Client: The site is crowded with arginines, with a lysine and several acidic side chains mixed in. How does an antibody pair with those positive charges when negative ones lie so close?

Consultant: That is the problem posed by this HEAT repeat-containing protein from Actinomycetes. Every structure and outcome here is a computed prediction, untested by experiment.

Client: The target sequence is: MTAAKRFERAMRLMRRHDPQSQEDGFRLLLPHAADHVGELLQAFADEHDHGLRCWLLELIGAARSPAALPLLVEQLHGDDTSLREWAARGLRLLDTKPAREHLWRARADGLIG

The starting antibody Fv is: VH: QVQLQESGPGLVKPSETLSLTCTVSGGPLITPGDSLTWIRQSPGKGLEWIGHIEYDGYTRYNPSLKSRLTISIDTSKTQFSLKLSSVTAADTAIYYCVRVDSPDNDVIWGQGTMVTVSS VL: DIQMTQSPSSLSASVGDRVTITCQASQDVEDYVNWYQQKPGKAPKLLIYDASSLQTGVPSRFSGSGSGTDFTFTISSLQPEDIATYFCQHDEIYPWAFGGGTKVEIK

Structure prediction before any mutation:
Amino acid sequence: MTAAKRFERAMRLMRRHDPQSQEDGFRLLLPHAADHVGELLQAFADEHDHGLRCWLLELIGAARSPAALPLLVEQLHGDDTSLREWAARGLRLLDTKPAREHLWRARADGLIG
Amino acid sequence: QVQLQESGPGLVKPSETLSLTCTVSGGPLITPGDSLTWIRQSPGKGLEWIGHIEYDGYTRYNPSLKSRLTISIDTSKTQFSLKLSSVTAADTAIYYCVRVDSPDNDVIWGQGTMVTVSS
Amino acid sequence: DIQMTQSPSSLSASVGDRVTITCQASQDVEDYVNWYQQKPGKAPKLLIYDASSLQTGVPSRFSGSGSGTDFTFTISSLQPEDIATYFCQHDEIYPWAFGGGTKVEIK
Repeated sequence: MTAAKRFERAMRLMRRHDPQSQEDGFRLLLPHAADHVGELLQAFADEHDHGLRCWLLELIGAARSPAALPLLVEQLHGDDTSLREWAARGLRLLDTKPAREHLWRARADGLIG
Repeated sequence: QVQLQESGPGLVKPSETLSLTCTVSGGPLITPGDSLTWIRQSPGKGLEWIGHIEYDGYTRYNPSLKSRLTISIDTSKTQFSLKLSSVTAADTAIYYCVRVDSPDNDVIWGQGTMVTVSS
Repeated sequence: DIQMTQSPSSLSASVGDRVTITCQASQDVEDYVNWYQQKPGKAPKLLIYDASSLQTGVPSRFSGSGSGTDFTFTISSLQPEDIATYFCQHDEIYPWAFGGGTKVEIK
């Protein structure tokens, strides 16, 4: 199975209505998140379903890619509590100097605990 | 080269627990993205997927077997195992262990081991 | 759960004949269908993956086609070493499912 087919298959599974198929799709991508950073960023940008946006953001964090920093920071400062928490987890995993600085500021501003 | 070998008792009494082990040689047991799978083959049902276990211990089981089934990993022994409780004659089959390698899309089968459920 | 219905269950052909085996999935599986060869006493061997992709080291006389629910496996010119049982299998979702098999014999 090619990397492109993996991403498409995983997204199809995560968009199904049953929780087990959704988890199967998430788990298909999780160990390969670093291979799909661009696709994950685009999918998050295009997605409107809140649950799927949370799973995509978790996968984006798991990729540990500096390319995700702008999105993680944007969600850290957004109005959605769940996405803010996933963004904070993603920044902790990334653990670059800019990521640590954004986390420190967000805690100081009371956005996260 | 990676090889898989099933082992366990060939004869199991009804109502007892079938217990099989698969040993992986020529490489690591599993890496992230790989899965370790059990498949069985019988004259009555043909080839049947039993379930799998992933690198971090996450399992997926065939719904028809789920209530009786445990798959587990022992990384210290480079092996993974199958336990199927409360067996009947319907569980008589050749059991295969299979590793699905994510990076290369390889599917590596063991040789199979015959298990007969009989009084 | 998705079932795979394979036909025929057996066939007999001469060396050099074109052999065709079909599978039908009970639901759309896109192109997530694999074809296996199994010789007596051996584990199944993957020949075709993703409906039409030839596995490394597999002779080019083996081919596959189809998408959605209807799939075809072809041996363009049957050889004596191709005596085996052939299985289709989908891996679109869990549980995986296999076809009932097609036993291929030489006349």

Consultant: Numbering runs sequentially along each chain. Antibody residues are marked heavy or light, and all others are the target's. At the start, heavy CDR-H2 faces Gln20, Glu23, Asp24 and Arg27, heavy CDR-H3 reaches Met1 and His32, and the light loops meet Lys5, Arg9 and Arg12. Each step is compared with the reference, the best design so far.

Client: Could heavy Tyr58→His/heavy Pro103→Lys strengthen binding?

Consultant: No, predicted binding stays level, so the reference stands. In CDR-H2, heavy Tyr58 hydrogen-bonds to Gln20 and lies against Glu23 and Arg27, while the smaller histidine keeps only Arg27. In CDR-H3, lysine reaches His32, where proline had no lasting contact. Loss and gain may cancel.

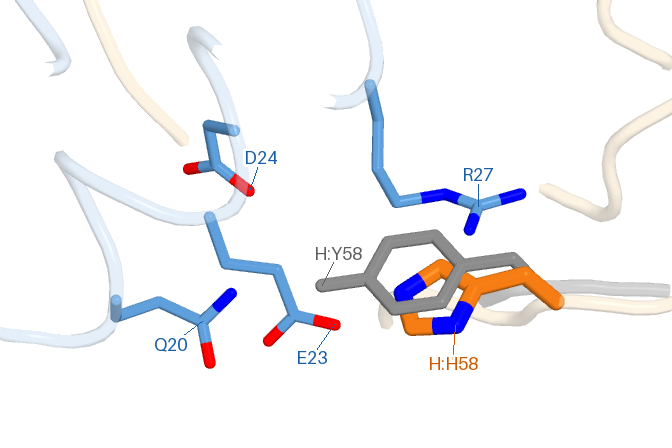
Heavy Tyr58→His near Gln20, Glu23, Asp24 and Arg27, with the old side chain gray, the new one orange and the target's residues blue. Throughout, dashed lines are the polar contacts of just the one model drawn; a bond that most other predictions lack is treated as absent in the text.

Client: Is heavy Tyr58→Phe/light Asp31→Glu enhancing, neutral or detrimental?

Consultant: Strongly detrimental, by prediction. Phenylalanine lacks the hydroxyl for bonding to Gln20, and glutamate lengthens the CDR-L1 side chain that forms a salt bridge with Lys5. The variant cannot be placed reliably, so its contacts and each edit's share of the loss are unknown.

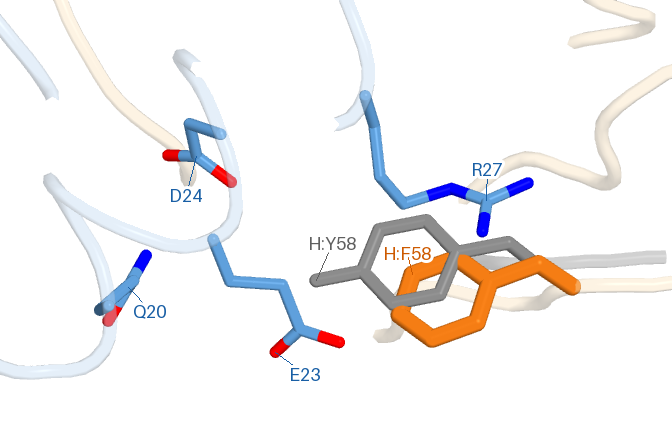
Heavy Tyr58→Phe beside Gln20, Glu23, Asp24 and Arg27.

Client: Suppose heavy Pro103→Lys/light Glu92→Asp were present. Would this be a poorer binder?

Consultant: No, a better one is predicted, and it becomes the reference. In CDR-L3, light Glu92 offered a backbone hydrogen bond to Arg9. The shorter aspartate instead rests against Arg12 and forms a salt bridge, perhaps because its charge sits at a better distance. Heavy Lys103 only grazes Ala3 and Arg6, but heavy Ser102 gains a backbone hydrogen bond to Arg6 and closer contact with His32. Heavy Tyr58 now bonds to Asp24. Either edit could contribute.

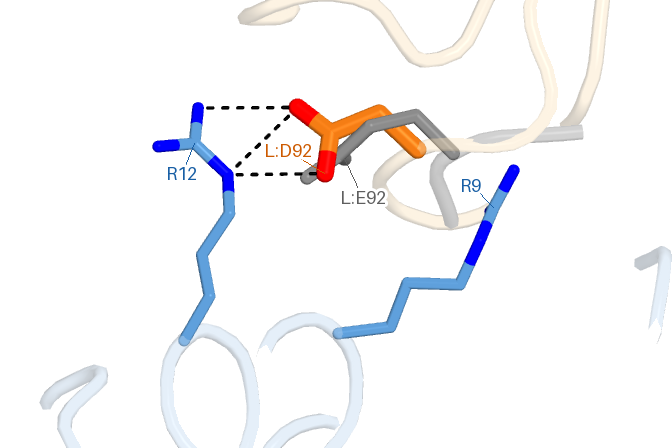
Light Glu92→Asp with Arg9 and Arg12.

Client: Tell me whether heavy Ser35→Ala/heavy Tyr58→His leaves binding better or worse than the reference.

Consultant: Better, as modelled, and both edits carry forward. Heavy position 35 in CDR-H1 has no stable target contact before or after. Histidine gives up the tyrosine's contacts with Glu23 and Asp24 and stays against Arg27. Elsewhere, heavy Asn105 and light Tyr49 meet Thr2 and light Asp50 meets Lys5, while contacts with Ala4 and Met1 go. These shifts do not clearly explain the gain.

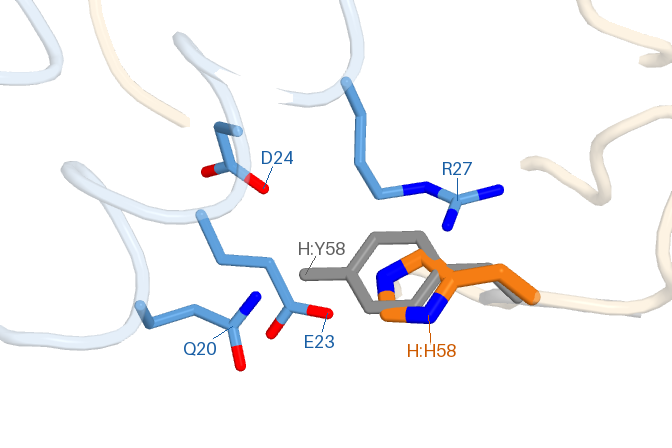
Heavy Tyr58→His among Gln20, Glu23, Asp24 and Arg27.

Client: Might heavy Glu54→Asn/heavy Asp56→Thr boost binding?

Consultant: No, it is expected to weaken binding greatly. Both CDR-H2 acids form salt bridges with Arg27, and both replacements are neutral. No dependable binding arrangement emerges, which suggests that Arg27 needs a negative partner.

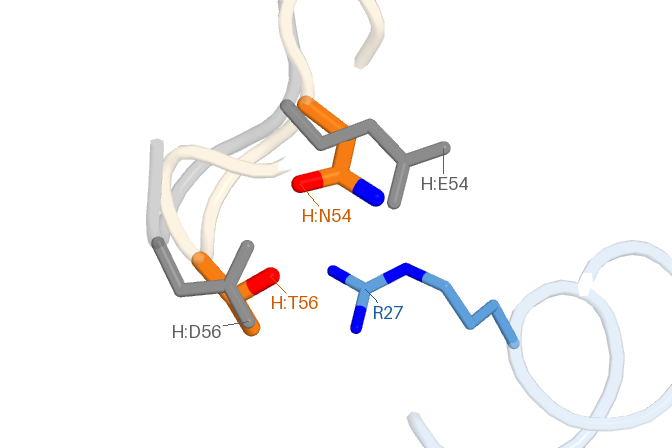
Heavy Glu54→Asn/heavy Asp56→Thr near Arg27, with the variant laid onto the earlier design's pose.

Client: How would you classify heavy Ser102→Thr/light Tyr32→Phe?

Consultant: As very detrimental to predicted affinity. Threonine keeps the hydrogen bond to His32 and touches Leu28, but loses the serine's packing against His32 and its backbone bond to Arg6. In CDR-L1, phenylalanine still lies against Arg9 and Arg12 but cannot make the tyrosine's hydrogen bond to Glu8. Either lost bond could matter.

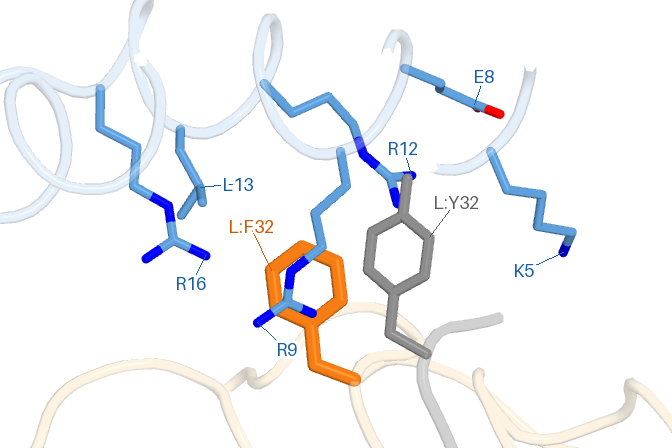
Light Tyr32→Phe amid Lys5, Glu8, Arg9, Arg12, Leu13 and Arg16.

Client: With heavy Lys103→Glu/light Ile93→Trp, would the antibody bind more poorly?

Consultant: Yes, far more poorly, the prediction says. In the reference, heavy Lys103 rests on His32 and light Ile93, in CDR-L3, on Arg16. One edit reverses a charge and the other adds a bulky ring. Crowding near Arg16 is conceivable, but the modelled complex is too uncertain to show a cause.

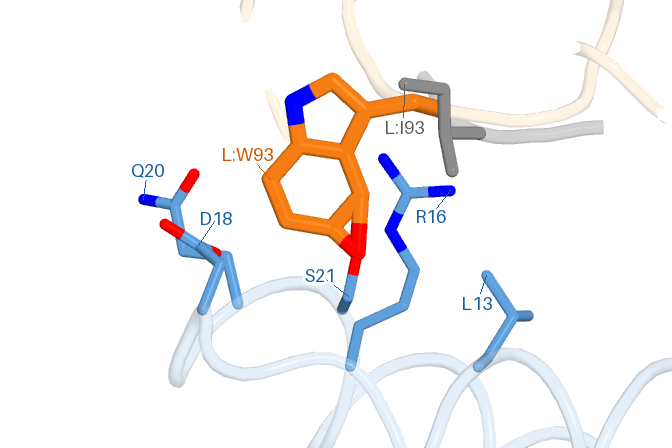
Light Ile93→Trp near Leu13, Arg16, Asp18, Gln20 and Ser21.

Client: Does light Glu30→Gln/light Tyr94→Leu come out better or worse?

Consultant: Better in predicted binding, making this the new reference. Light Glu30 in CDR-L1 forms a salt bridge with Arg12 but sits near the like charge of Glu8. Glutamine sheds both interactions and still lies against Arg12. In CDR-L3, leucine only brushes Asp24, where tyrosine rested against it, and heavy Arg60 gains a hydrogen bond to Gln20. That bond or the reduced repulsion may help, though neither edit is tested alone.

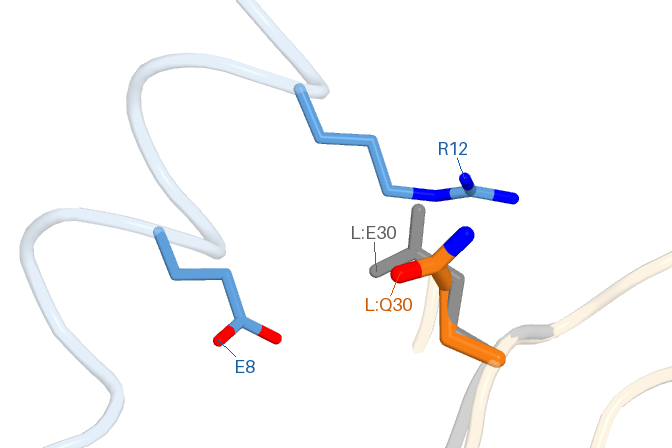
Light Glu30→Gln with Glu8 and Arg12.

Client: Could light Asp91→Thr/light Asp92→Glu tighten binding?

Consultant: No, a large loss is expected. Threonine keeps the backbone hydrogen bond to Arg9 but loses the aspartate's salt bridge to it. Glutamate still pairs with Arg12 and adds a backbone bond to Arg9, yet no longer packs against Arg12. Hydrogen bonds to Arg6, Arg12 and Gln20 also vanish elsewhere. CDR-L3 seems to suit short acids here.

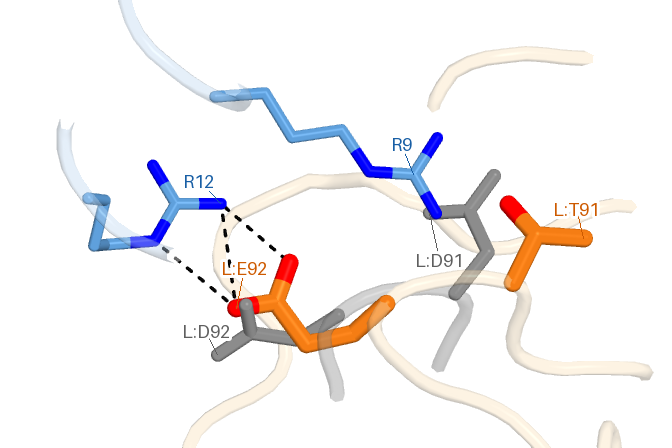
Light Asp91→Thr/light Asp92→Glu facing Arg9 and Arg12.

Client: Is the effect of heavy Gly33→Ser/heavy Arg60→Gly enhancing, neutral or detrimental?

Consultant: Severely detrimental, as computed. Heavy Gly33 in CDR-H1 scarcely reaches Pro31. Heavy Arg60 in CDR-H2 lies along Gln20 and Asp24, hydrogen-bonding to the first and forming a salt bridge with the second. Glycine has no side chain for that job, a plausible cause, although the variant's position on the target is unresolved and serine may contribute.

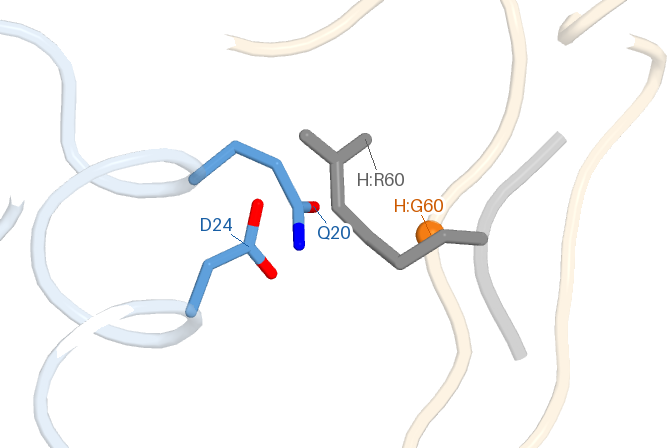
Heavy Arg60→Gly beside Gln20 and Asp24.

Client: Suppose we have light Tyr32→Leu/light Tyr49→Phe. Is that a poorer binder?

Consultant: Yes, a much poorer one is predicted. Leucine keeps the contact with Arg9 but loses Arg12 and the hydrogen bond to Glu8. Light Tyr49, in the framework, has no persistent contact, and phenylalanine just skims Met1. Heavy Arg60 also loses its bond to Gln20. I suspect light position 32, which gives up more.

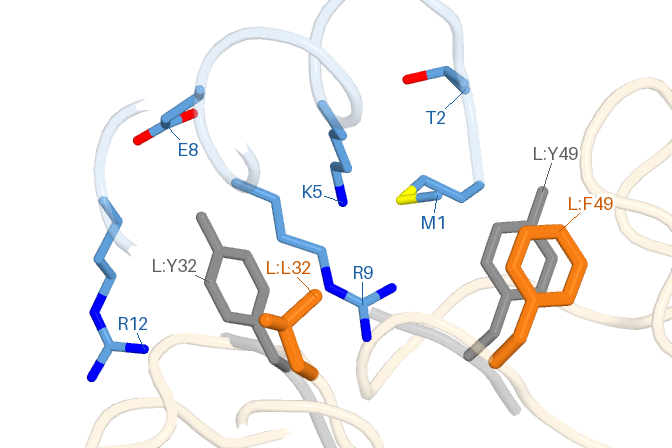
Light Tyr32→Leu/light Tyr49→Phe with Met1, Thr2, Lys5, Glu8, Arg9 and Arg12.

Client: Tell me how heavy Asn105→Asp/light Gln30→Asp compares with the reference.

Consultant: Predicted binding looks about equal, so the reference stays. Heavy Asn105 in CDR-H3 hardly reaches Met1 and Thr2, whereas aspartate settles against Thr2 and hydrogen-bonds to the Ala3 backbone. Light Asp30 replaces glutamine's packing on Arg12 with a salt bridge, but brings negative charge back near Glu8. Attraction and repulsion may offset each other.

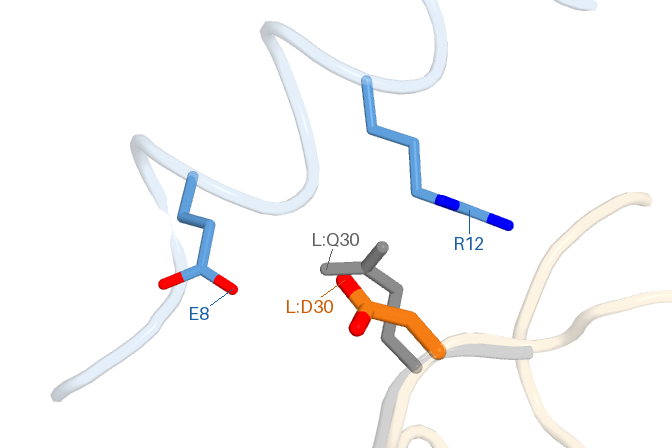
Light Gln30→Asp near Glu8 and Arg12.

Client: Could heavy His58→Tyr/light Tyr32→Asp improve binding?

Consultant: No, predicted binding falls sharply. Heavy Tyr58 adds Gln20 and Glu23 to the histidine's contact with Arg27. Light Asp32 forms salt bridges with Lys5, Arg9 and Arg12, but loses the ring's packing and the bond to Glu8, while light Asp50 loses its salt bridge with Arg9. The new acid may compete with its neighbours for partners, though the heavy edit could share the blame.

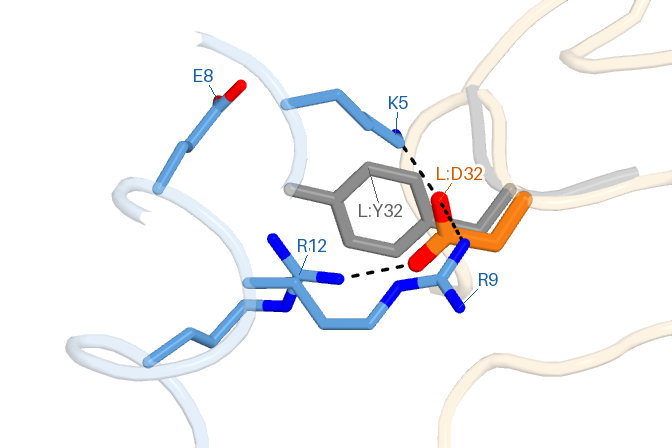
Light Tyr32→Asp among Lys5, Glu8, Arg9 and Arg12.

Client: Classify light Gln30→Lys/light Tyr49→Arg for me.

Consultant: Neutral in the prediction, so neither edit is kept. Lysine leaves Arg12 for a salt bridge with Glu8, but comes near the like charge of Lys5. Arginine only grazes Met1, where tyrosine had no regular contact. Apparently either charge at light position 30 meets both a partner and a repelling neighbour.

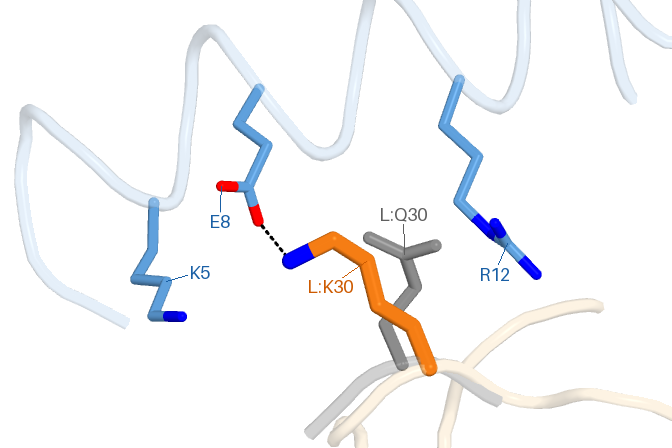
Light Gln30→Lys with Lys5, Glu8 and Arg12.

Client: Would heavy Arg60→Lys/light Tyr49→Gly make a poorer binder?

Consultant: Yes, far poorer, as modelled. Lysine preserves the salt bridge with Asp24 but loses arginine's packing and its hydrogen bond to Gln20, so charge alone may be insufficient. Light position 49 stays clear of the target, though glycine there could loosen the framework next to CDR-L2.

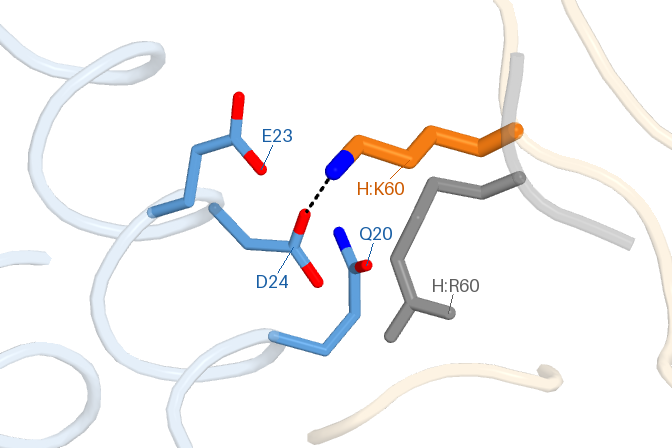
Heavy Arg60→Lys near Gln20, Glu23 and Asp24.

Client: Does heavy Glu54→Asn/heavy Ser102→Asp leave binding better or worse?

Consultant: Worse, by prediction. Asparagine loses the salt bridge with Arg27 and makes only glancing contact. Aspartate keeps the serine's contacts with His32 and trades the backbone bond to Arg6 for a salt bridge. The loss at Arg27 is a reasonable suspect, since the other variant with heavy Asn54 also fares badly.

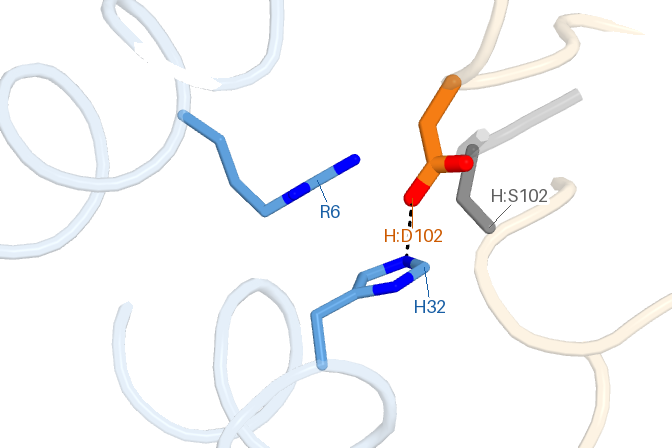
Heavy Ser102→Asp with Arg6 and His32.

Client: Which design is best overall?

Consultant: The one carrying heavy Ser35→Ala/heavy Tyr58→His/heavy Pro103→Lys/light Glu30→Gln/light Glu92→Asp/light Tyr94→Leu. It is predicted to bind far better than the start, with a confidently modelled interface.

Its sequence is: VH: QVQLQESGPGLVKPSETLSLTCTVSGGPLITPGDALTWIRQSPGKGLEWIGHIEYDGHTRYNPSLKSRLTISIDTSKTQFSLKLSSVTAADTAIYYCVRVDSKDNDVIWGQGTMVTVSS VL: DIQMTQSPSSLSASVGDRVTITCQASQDVQDYVNWYQQKPGKAPKLLIYDASSLQTGVPSRFSGSGSGTDFTFTISSLQPEDIATYFCQHDDILPWAFGGGTKVEIK

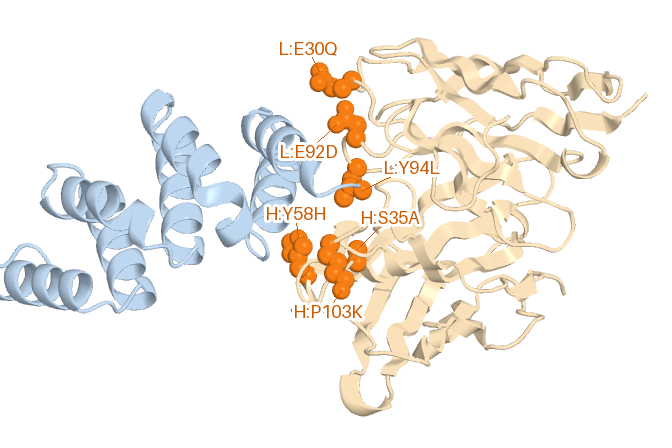
The whole final complex, with the target pale blue, the binder pale orange and the side chains that differ from the start as orange spheres.

Client: What does this target want from a binder?

Consultant: The predictions favor well-placed acids against its arginines: heavy Glu54 and heavy Asp56 at Arg27, light Asp91 and light Asp50 at Arg9, and light Asp92 at Arg12. Light Asp31 pairs with Lys5. They also favor side chains that both pack and hydrogen-bond, namely light Tyr32 across Glu8, Arg9 and Arg12, heavy Arg60 across Gln20 and Asp24, and the small heavy Ser102 by Arg6 and His32. Heavy His58 rests on Arg27 and light Ile93 on Arg16. At light position 30, between opposite charges, neutral glutamine appears sufficient.

They argue against neutralizing the acids at Arg27 or Arg9, shortening heavy Arg60, or replacing light Tyr32, even with an acid that adds salt bridges. Because every step pairs its edits, each single-position preference remains an inference.